Interviewer: The starting design is an 87-residue minibinder against a Mycobacterium antibiotic biosynthesis monooxygenase, or possibly one domain of it.

Target: MAVIVILELQFKPESVAAGRELMSRTLEVTRAFDGNLQTDVWVDEDDEAHWLIYEVWDSVEHDEAYRRFRAGEGKVTELPPLLAAPPNKKRYTTADV

Starting design: SEEELAREFRAVLAEARRRGFSPEDLDRLERLFDELVEANGGSPRFNPFRAYFEKARERVERGEGSPEEIAKKLEAILRALLAMARQ

This is the structural model for those sequences.
């Protein structure tokens, strides 16, 4: 069953350009990862440093495998220094409404 | 070279996108992927991207799957490999 993940990022104001460049490469990997069905970036119209990353995964297991990859071999060590606050991540299911 | 391998990978994709994929196309693409991994130092970090080749091969053997969808995912996999290599 497909699941949705929303990852909220708050870049430091001076790091937005660096964040764009880093995330462009990072999300190419995300989109190629087994089970990723969609990955989009939504930027707050009032704050260019405030992003939501919308991800669709084929299953919880695929999402969890991706998170393990990012915790280990795929760690993006350049990202934390660019952020003003820790990322916020939440997983959702869909509703037929 | 990495450049030549990537070019060949894309050439196989372009042709298969037009005429449809064969299982042999997927075997060749997986082999090129493995050579690209070796050209970039060989690392288990590239392993998660290998799963798709077997999945795609099975779909192609059953006469299933859109060539466009398969090519799009394989292009994404190539792009991911190259992006990771530049890090």
């Amino acid at each position: 069953m497909a699941v949705i993940v929303i990852l909220e990022l708050q870049f430091k104001p001076e790091s937005v350009a660096a964040g764009r460049e880093l995330m462009s490469r990072t999300l190419e990997v995300t989109r190629a990862f087994d089970g990723n069905l969609q990955t989009d970036v939504w930027v707050d119209e009032d704050d260019e440093a405030h992003w939501l990353i919308y991800e669709v995964w084929d299953s919880v297991e695929h999402d969890e495998a991706y998170r393990r990859f990012r915790a280990g071999e795929g760690k993006v060590t350049e990202l934390p220094p660019l952020l003003a606050a820790p990322p916020n991540k939440k997983r959702y299911t869909t509703a037929d409404v | 070279s990495e450049e030549e391998l990537a070019r060949e990978f894309r050439a196989v994709l372009a042709e298969a996108r037009r005429r449809g994929f064969s299982p042999e196309d997927l075997d060749r693409l997986e082999r090129l992927f493995d050579e690209l991994v070796e050209a970039n130092g060989g690392s288990p970090r590239f392993n998660p991207f290998r799963a798709y080749f077997e999945k795609a091969r099975e779909r192609v053997e059953r006469g299933e799957g859109s060539p466009e969808e398969i090519a799009k995912k394989l292009e994404a996999i190539l792009r991911a490999l190259l992006a990771m290599a530049r890090q």

How does it sit?

Designer: All structures and binding effects here are model predictions, not experimental findings. The binder docks through its third and fourth helices. Its Pro48, Phe49, Ala76, Ala80 and Met84 cover a nonpolar patch formed by target Val29, Ala32, Phe33 and Phe69. Binder Lys73 hydrogen-bonds to the target backbone at Arg31, Phe33 and Asn36, Lys55 forms a salt bridge with target Asp34, and Arg45 rests against target Glu73.

Interviewer: Taking the best design so far as each trial's parent, is binding preserved, improved or reduced by R45N/F49M/I77F/R79H?

Designer: Greatly reduced, the prediction says, with no reliable placement on the target. The binder gives up the Phe49 ring covering target Val29, Ala32 and Phe33, and flexible methionine may fill that space less well. The other swaps border target Glu73, Ala32 and Glu28, so any could contribute.

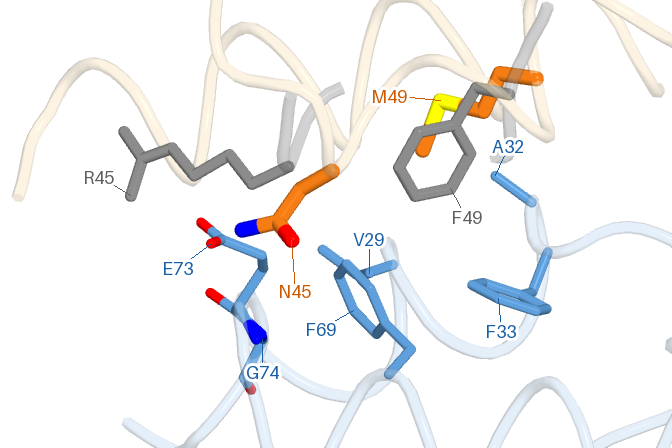
R45N and F49M laid onto the parent's pose near target Val29, Phe33 and Glu73, with old side chains gray, new ones orange and target residues blue. Dashes in these pictures mark polar contacts in a single prediction; the description keeps to bonds found in a majority of the models.

Interviewer: Summarise the binding consequence of K55N/R79Y/M84S/R86T.

Designer: Much weaker predicted binding, and no dependable pose. Binder Asn55 lacks the charge for a salt bridge with target Asp34, while small, polar Ser84 replaces a methionine lying against target Val29 and Phe69. Both are plausible costs, though neither is tested alone.

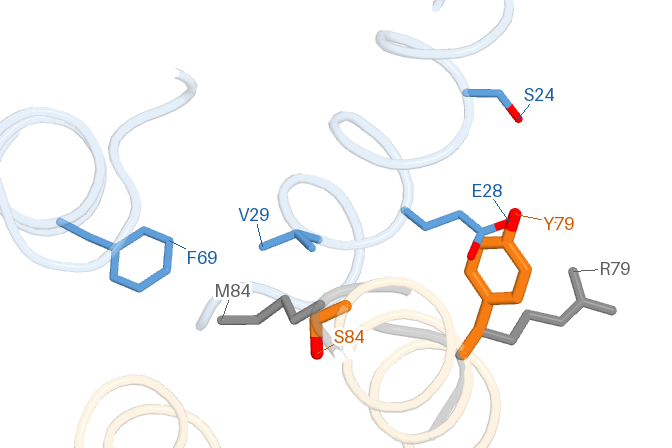
M84S and R79Y laid onto the parent's pose near target Glu28, Val29 and Phe69.

Interviewer: How does K73N/A76W/A83W/M84Y compare with the parent in affinity?

Designer: It is predicted to fall far short, and its docking is uncertain. Asparagine is probably too short to reach the target backbone as binder Lys73 does. Tryptophans also replace small alanines facing target Ala32, Arg25 and Glu28, which may force the surfaces apart.

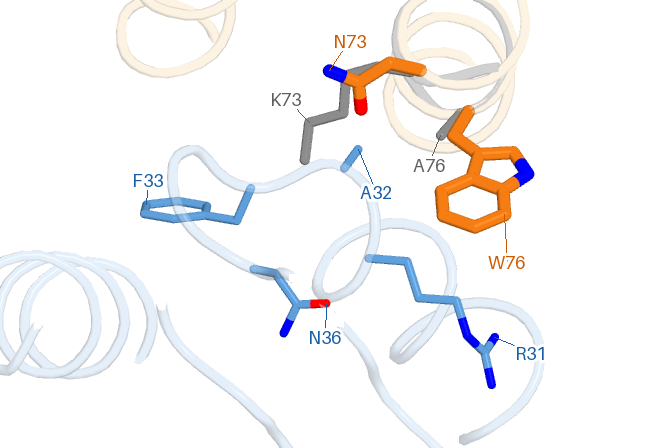
A76W and K73N laid onto the parent's pose near target Arg31, Ala32, Phe33 and Asn36.

Interviewer: How does V12A/Y52V/M84L/R86N look for binding?

Designer: Very promising: predicted binding improves greatly, and this becomes the parent. Binder Val52 meets target Asp34, where tyrosine has no steady contact, and Leu84 keeps methionine's nonpolar contacts with target Val29 and Phe69. Binder Asn86 gains a backbone hydrogen bond with target Arg25, which the old arginine only grazes, and Gln87 gains a hydrogen bond to target Thr26. Ala12 makes no steady contact.

The gain comes even though binder Lys73 loses hold of target Arg31, Ala32 and Asn36. A closer fit at the edges may explain it, but no swap can take the credit alone.

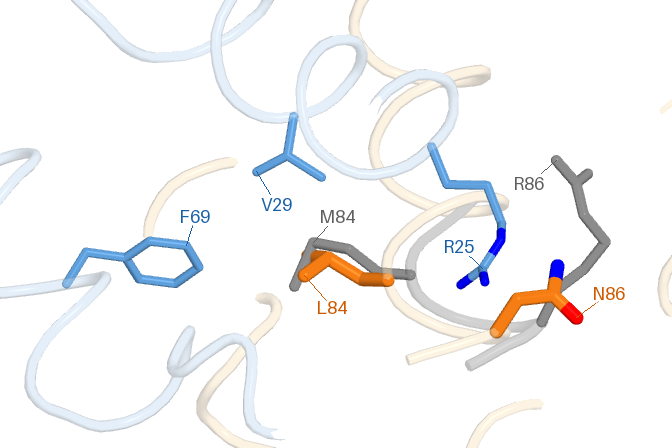
M84L and R86N beside target Arg25, Val29 and Phe69.

Interviewer: Does A76S/N86W/Q87Y preserve, improve or reduce binding?

Designer: It sharply reduces predicted binding, leaving no trustworthy pose. Large aromatics replace binder Asn86 and Gln87, which hydrogen-bond with target Arg25 and Thr26, and might unsettle that end of the interface. Binder Ser76 also brings a hydroxyl near nonpolar target Ala32.

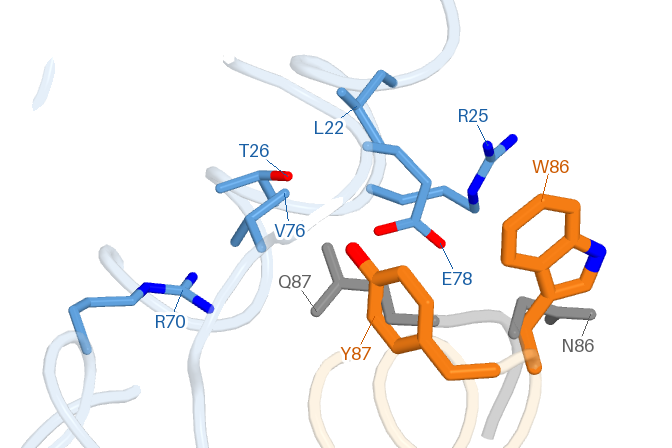
Q87Y and N86W near target Leu22, Arg25 and Thr26.

Interviewer: What is the binding consequence of L36M/R45V/K55R?

Designer: Enhanced predicted binding, so these swaps carry forward. Binder Val45 keeps arginine's contact with target Glu73 and adds Phe69, a natural partner for a nonpolar side chain. Arg55 retains the salt bridge to target Asp34, and Met36 has no steady target contact.

Elsewhere, binder Ala51 meets target Asp34 and Lys73 regains target Arg31 and Ala32, while Leu84 leaves target Phe69 and Gln87 loses its bond to target Thr26. Valine's extra contact may help, but the swaps arrive together.

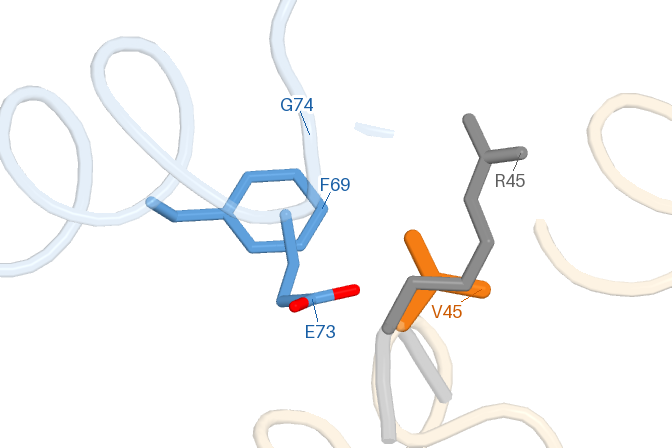
R45V beside target Phe69 and Glu73.

Interviewer: How does the affinity of P48V/K73V/Q87Y compare with the parent's?

Designer: Far lower in the prediction, without a settled binding arrangement. Valine's side chain cannot make the hydrogen bonds that binder Lys73 offers the target backbone. Replacing binder Pro48 may also disturb the fit against target Phe33 and Phe69.

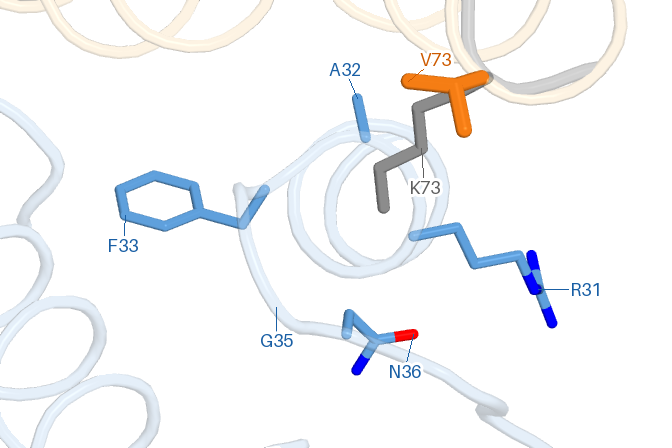
K73V laid onto the parent's pose near target Arg31, Ala32, Phe33 and Asn36.

Interviewer: How does V52I/R55Y/R79E look?

Designer: Poor; predicted binding deteriorates badly, and the pose is unreliable. Binder Tyr55 gives up the positive charge paired with target Asp34, Ile52 adds bulk beside that same residue, and Glu79 puts a negative charge by target Glu28. The charge changes seem ill suited to this acidic stretch.

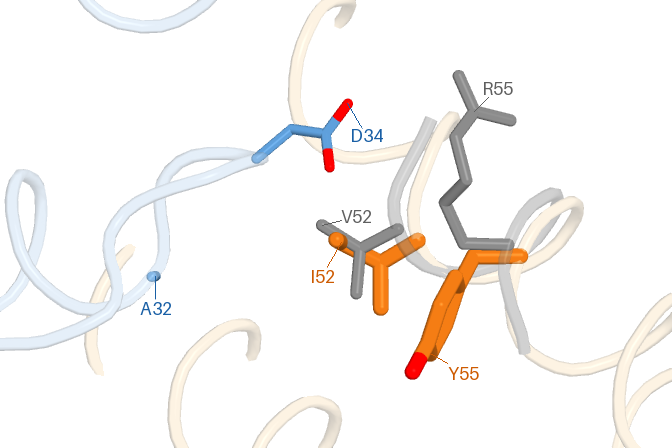
V52I and R55Y beside target Ala32 and Asp34.

Interviewer: With R79E alone, is binding preserved, improved or reduced?

Designer: Greatly reduced, by prediction. Binder Arg79 lies against target Glu28, whereas glutamate hardly reaches it. The parent shows no salt bridge there, but trading a favorable nearby charge for a repulsive one is a likely explanation. This swap alone is enough for a large loss.

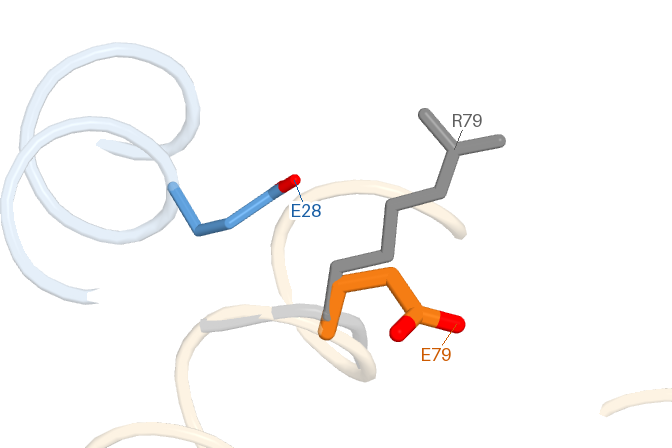
R79E beside target Glu28.

Interviewer: Sum up what F49Y/V52T/R55S/R79K does to binding.

Designer: Predicted binding drops steeply, with no credible docking. Binder Tyr49 brings a hydroxyl to the nonpolar patch of target Val29, Ala32 and Phe33. Next to target Asp34, Thr52 adds polarity and Ser55 removes the salt-bridging charge. Lys79 stays positive, but in this company I cannot tell whether it can stand in for arginine.

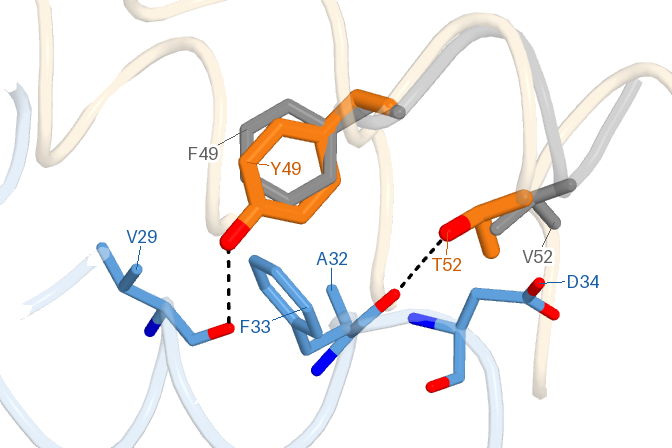
F49Y and V52T near target Val29, Ala32, Phe33 and Asp34.

Interviewer: Where does P44T/R55F/K73Q/L84F stand against the parent?

Designer: Far behind in predicted affinity, and it cannot be placed with confidence. Binder Phe55 and Gln73 remove the positive groups that engage target Asp34 and the neighboring backbone. Glutamine can donate hydrogen bonds, but it is shorter than lysine and uncharged. The binder's contacts with target Glu73 and Val29 may also suffer from Thr44 and Phe84.

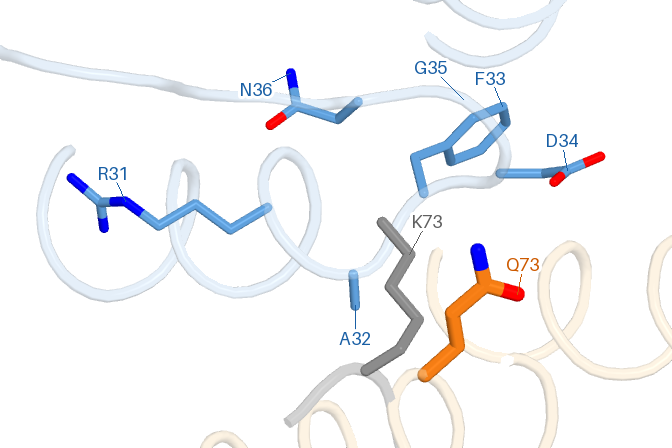
K73Q beside the target stretch from Arg31 to Asn36.

Interviewer: How does F49W look for binding?

Designer: Poor, with a large predicted loss. Binder Trp49 still meets target Val29 and Ala32 but loses Phe33. Binder Val45 also leaves target Glu73, although Gln87 settles against target Arg25. I infer that the site suits phenylalanine's shape, and the larger ring shifts the fit.

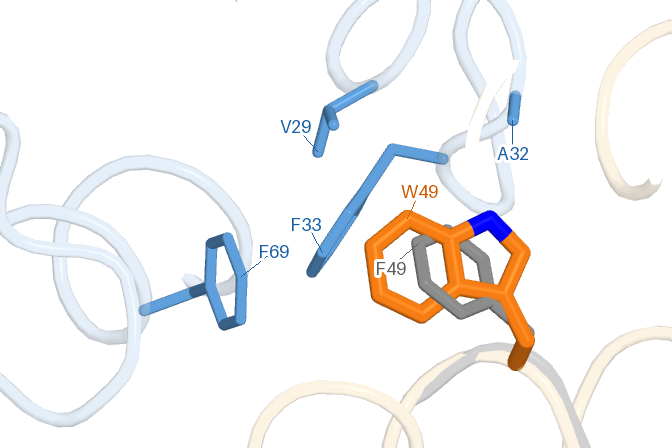
F49W among target Val29, Ala32, Phe33 and Phe69.

Interviewer: Is binding preserved, improved or reduced after L81V?

Designer: Improved, according to the prediction, making this the new parent. Neither leucine nor valine at binder position 81 has a steady target contact, so its contacts do not explain the gain. The smaller side chain might alter how the fourth helix settles within the binder.

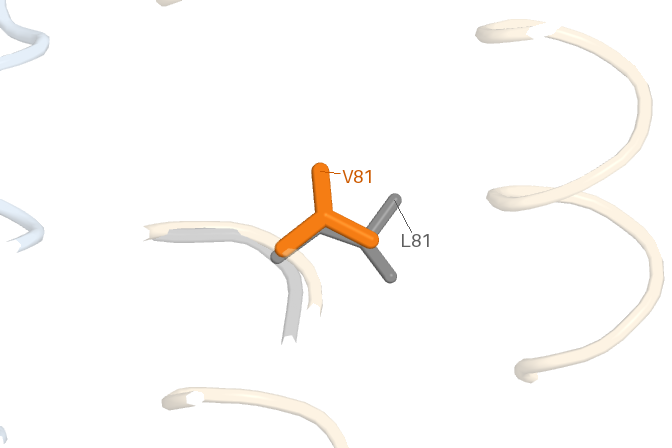
L81V, with no target residue close enough to be drawn.

Interviewer: Summarise the effect of V45L/R55V/A80I/Q87K.

Designer: Greatly reduced predicted binding, with the pose in doubt. In this parent, binder Arg55 both pairs with target Asp34 and hydrogen-bonds to target His62, and valine's side chain can do neither. Binder Ile80 may also crowd target Val29, where alanine already makes contact, and Leu45 adds bulk by target Phe69 and Glu73.

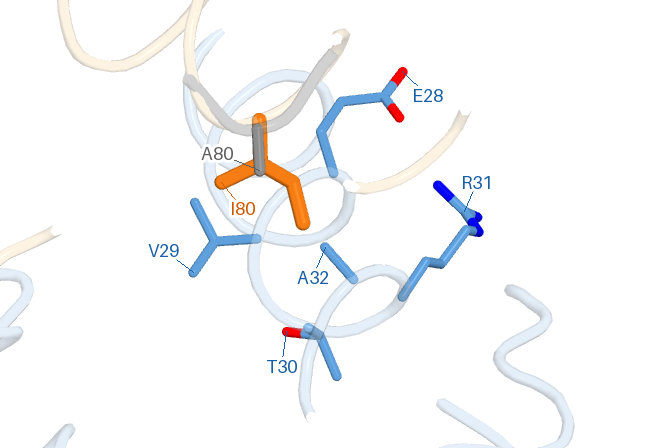
A80I laid onto the parent's pose near target Glu28, Val29 and Ala32.

Interviewer: How does A51P compare with the parent in affinity?

Designer: It matches it closely in the prediction, and the parent stays. Binder Pro51 lies against target Asp34 just as alanine does. Proline often strains a helix, but here it seems tolerated, perhaps because a compact side chain is all that contact needs.

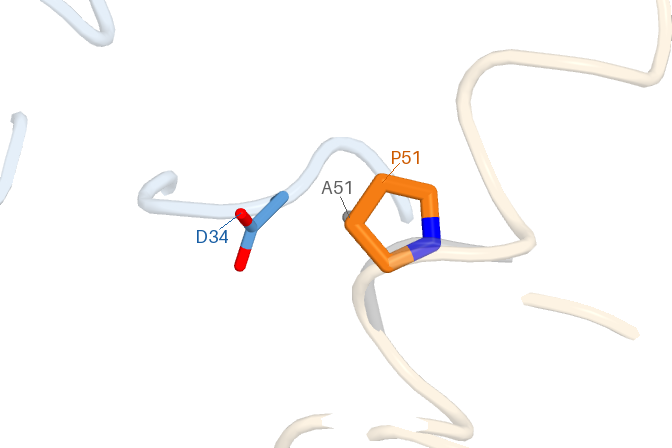
A51P beside target Asp34.

Interviewer: How does A76F/I77L/L84F look?

Designer: Poor; predicted binding falls a long way. Binder Phe76 keeps target Ala32 and adds Arg31, Leu77 only brushes Ala32 as isoleucine does, and Phe84 stays on target Val29. Binder Phe49 even gains target Phe69. The contacts do not explain the loss, though the added rings may strain the fit.

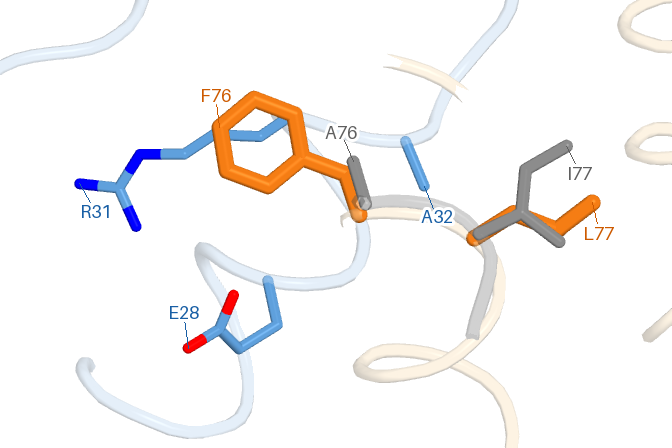
A76F and I77L near target Glu28, Arg31 and Ala32.

Interviewer: Which design comes out best overall?

Designer: The one carrying V12A/L36M/R45V/Y52V/K55R/L81V/M84L/R86N. It is predicted to bind far better than the start, and its modelled interface is confident.

Final design: SEEELAREFRAALAEARRRGFSPEDLDRLERLFDEMVEANGGSPVFNPFRAVFERARERVERGEGSPEEIAKKLEAILRAVLALANQ

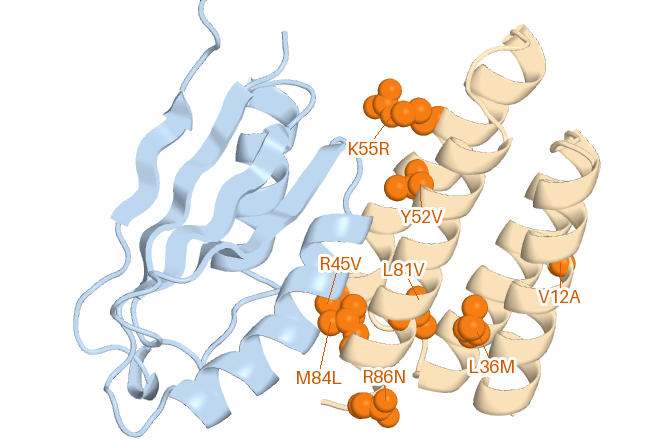
The whole final complex, with the target pale blue, the binder pale orange and side chains that differ from the start as orange spheres.

Interviewer: What does this target want from a binder?

Designer: The predictions favor a close nonpolar fit over target Val29, Ala32, Phe33 and Phe69. On the binder, that means phenylalanine at 49, compact Pro44, Val45 and Pro48 toward target Phe69 and Glu73, and small alanines at 76, 80 and 83, with Leu84 against target Val29. Valine is favored at 81, away from the interface.

Around that patch they favor long, positive binder side chains: Lys73 for the target backbone, Arg55 for target Asp34 and His62, and Arg79 beside target Glu28. Compact residues at binder positions 51 and 52 also sit against target Asp34.

The clearest things to avoid are glutamate at binder position 79 and tryptophan at 49, each a large predicted loss alone. The predictions also disfavor removing the charge at 55 or 73 and adding bulk at 76, 80 or 83, though that evidence comes only from combined swaps.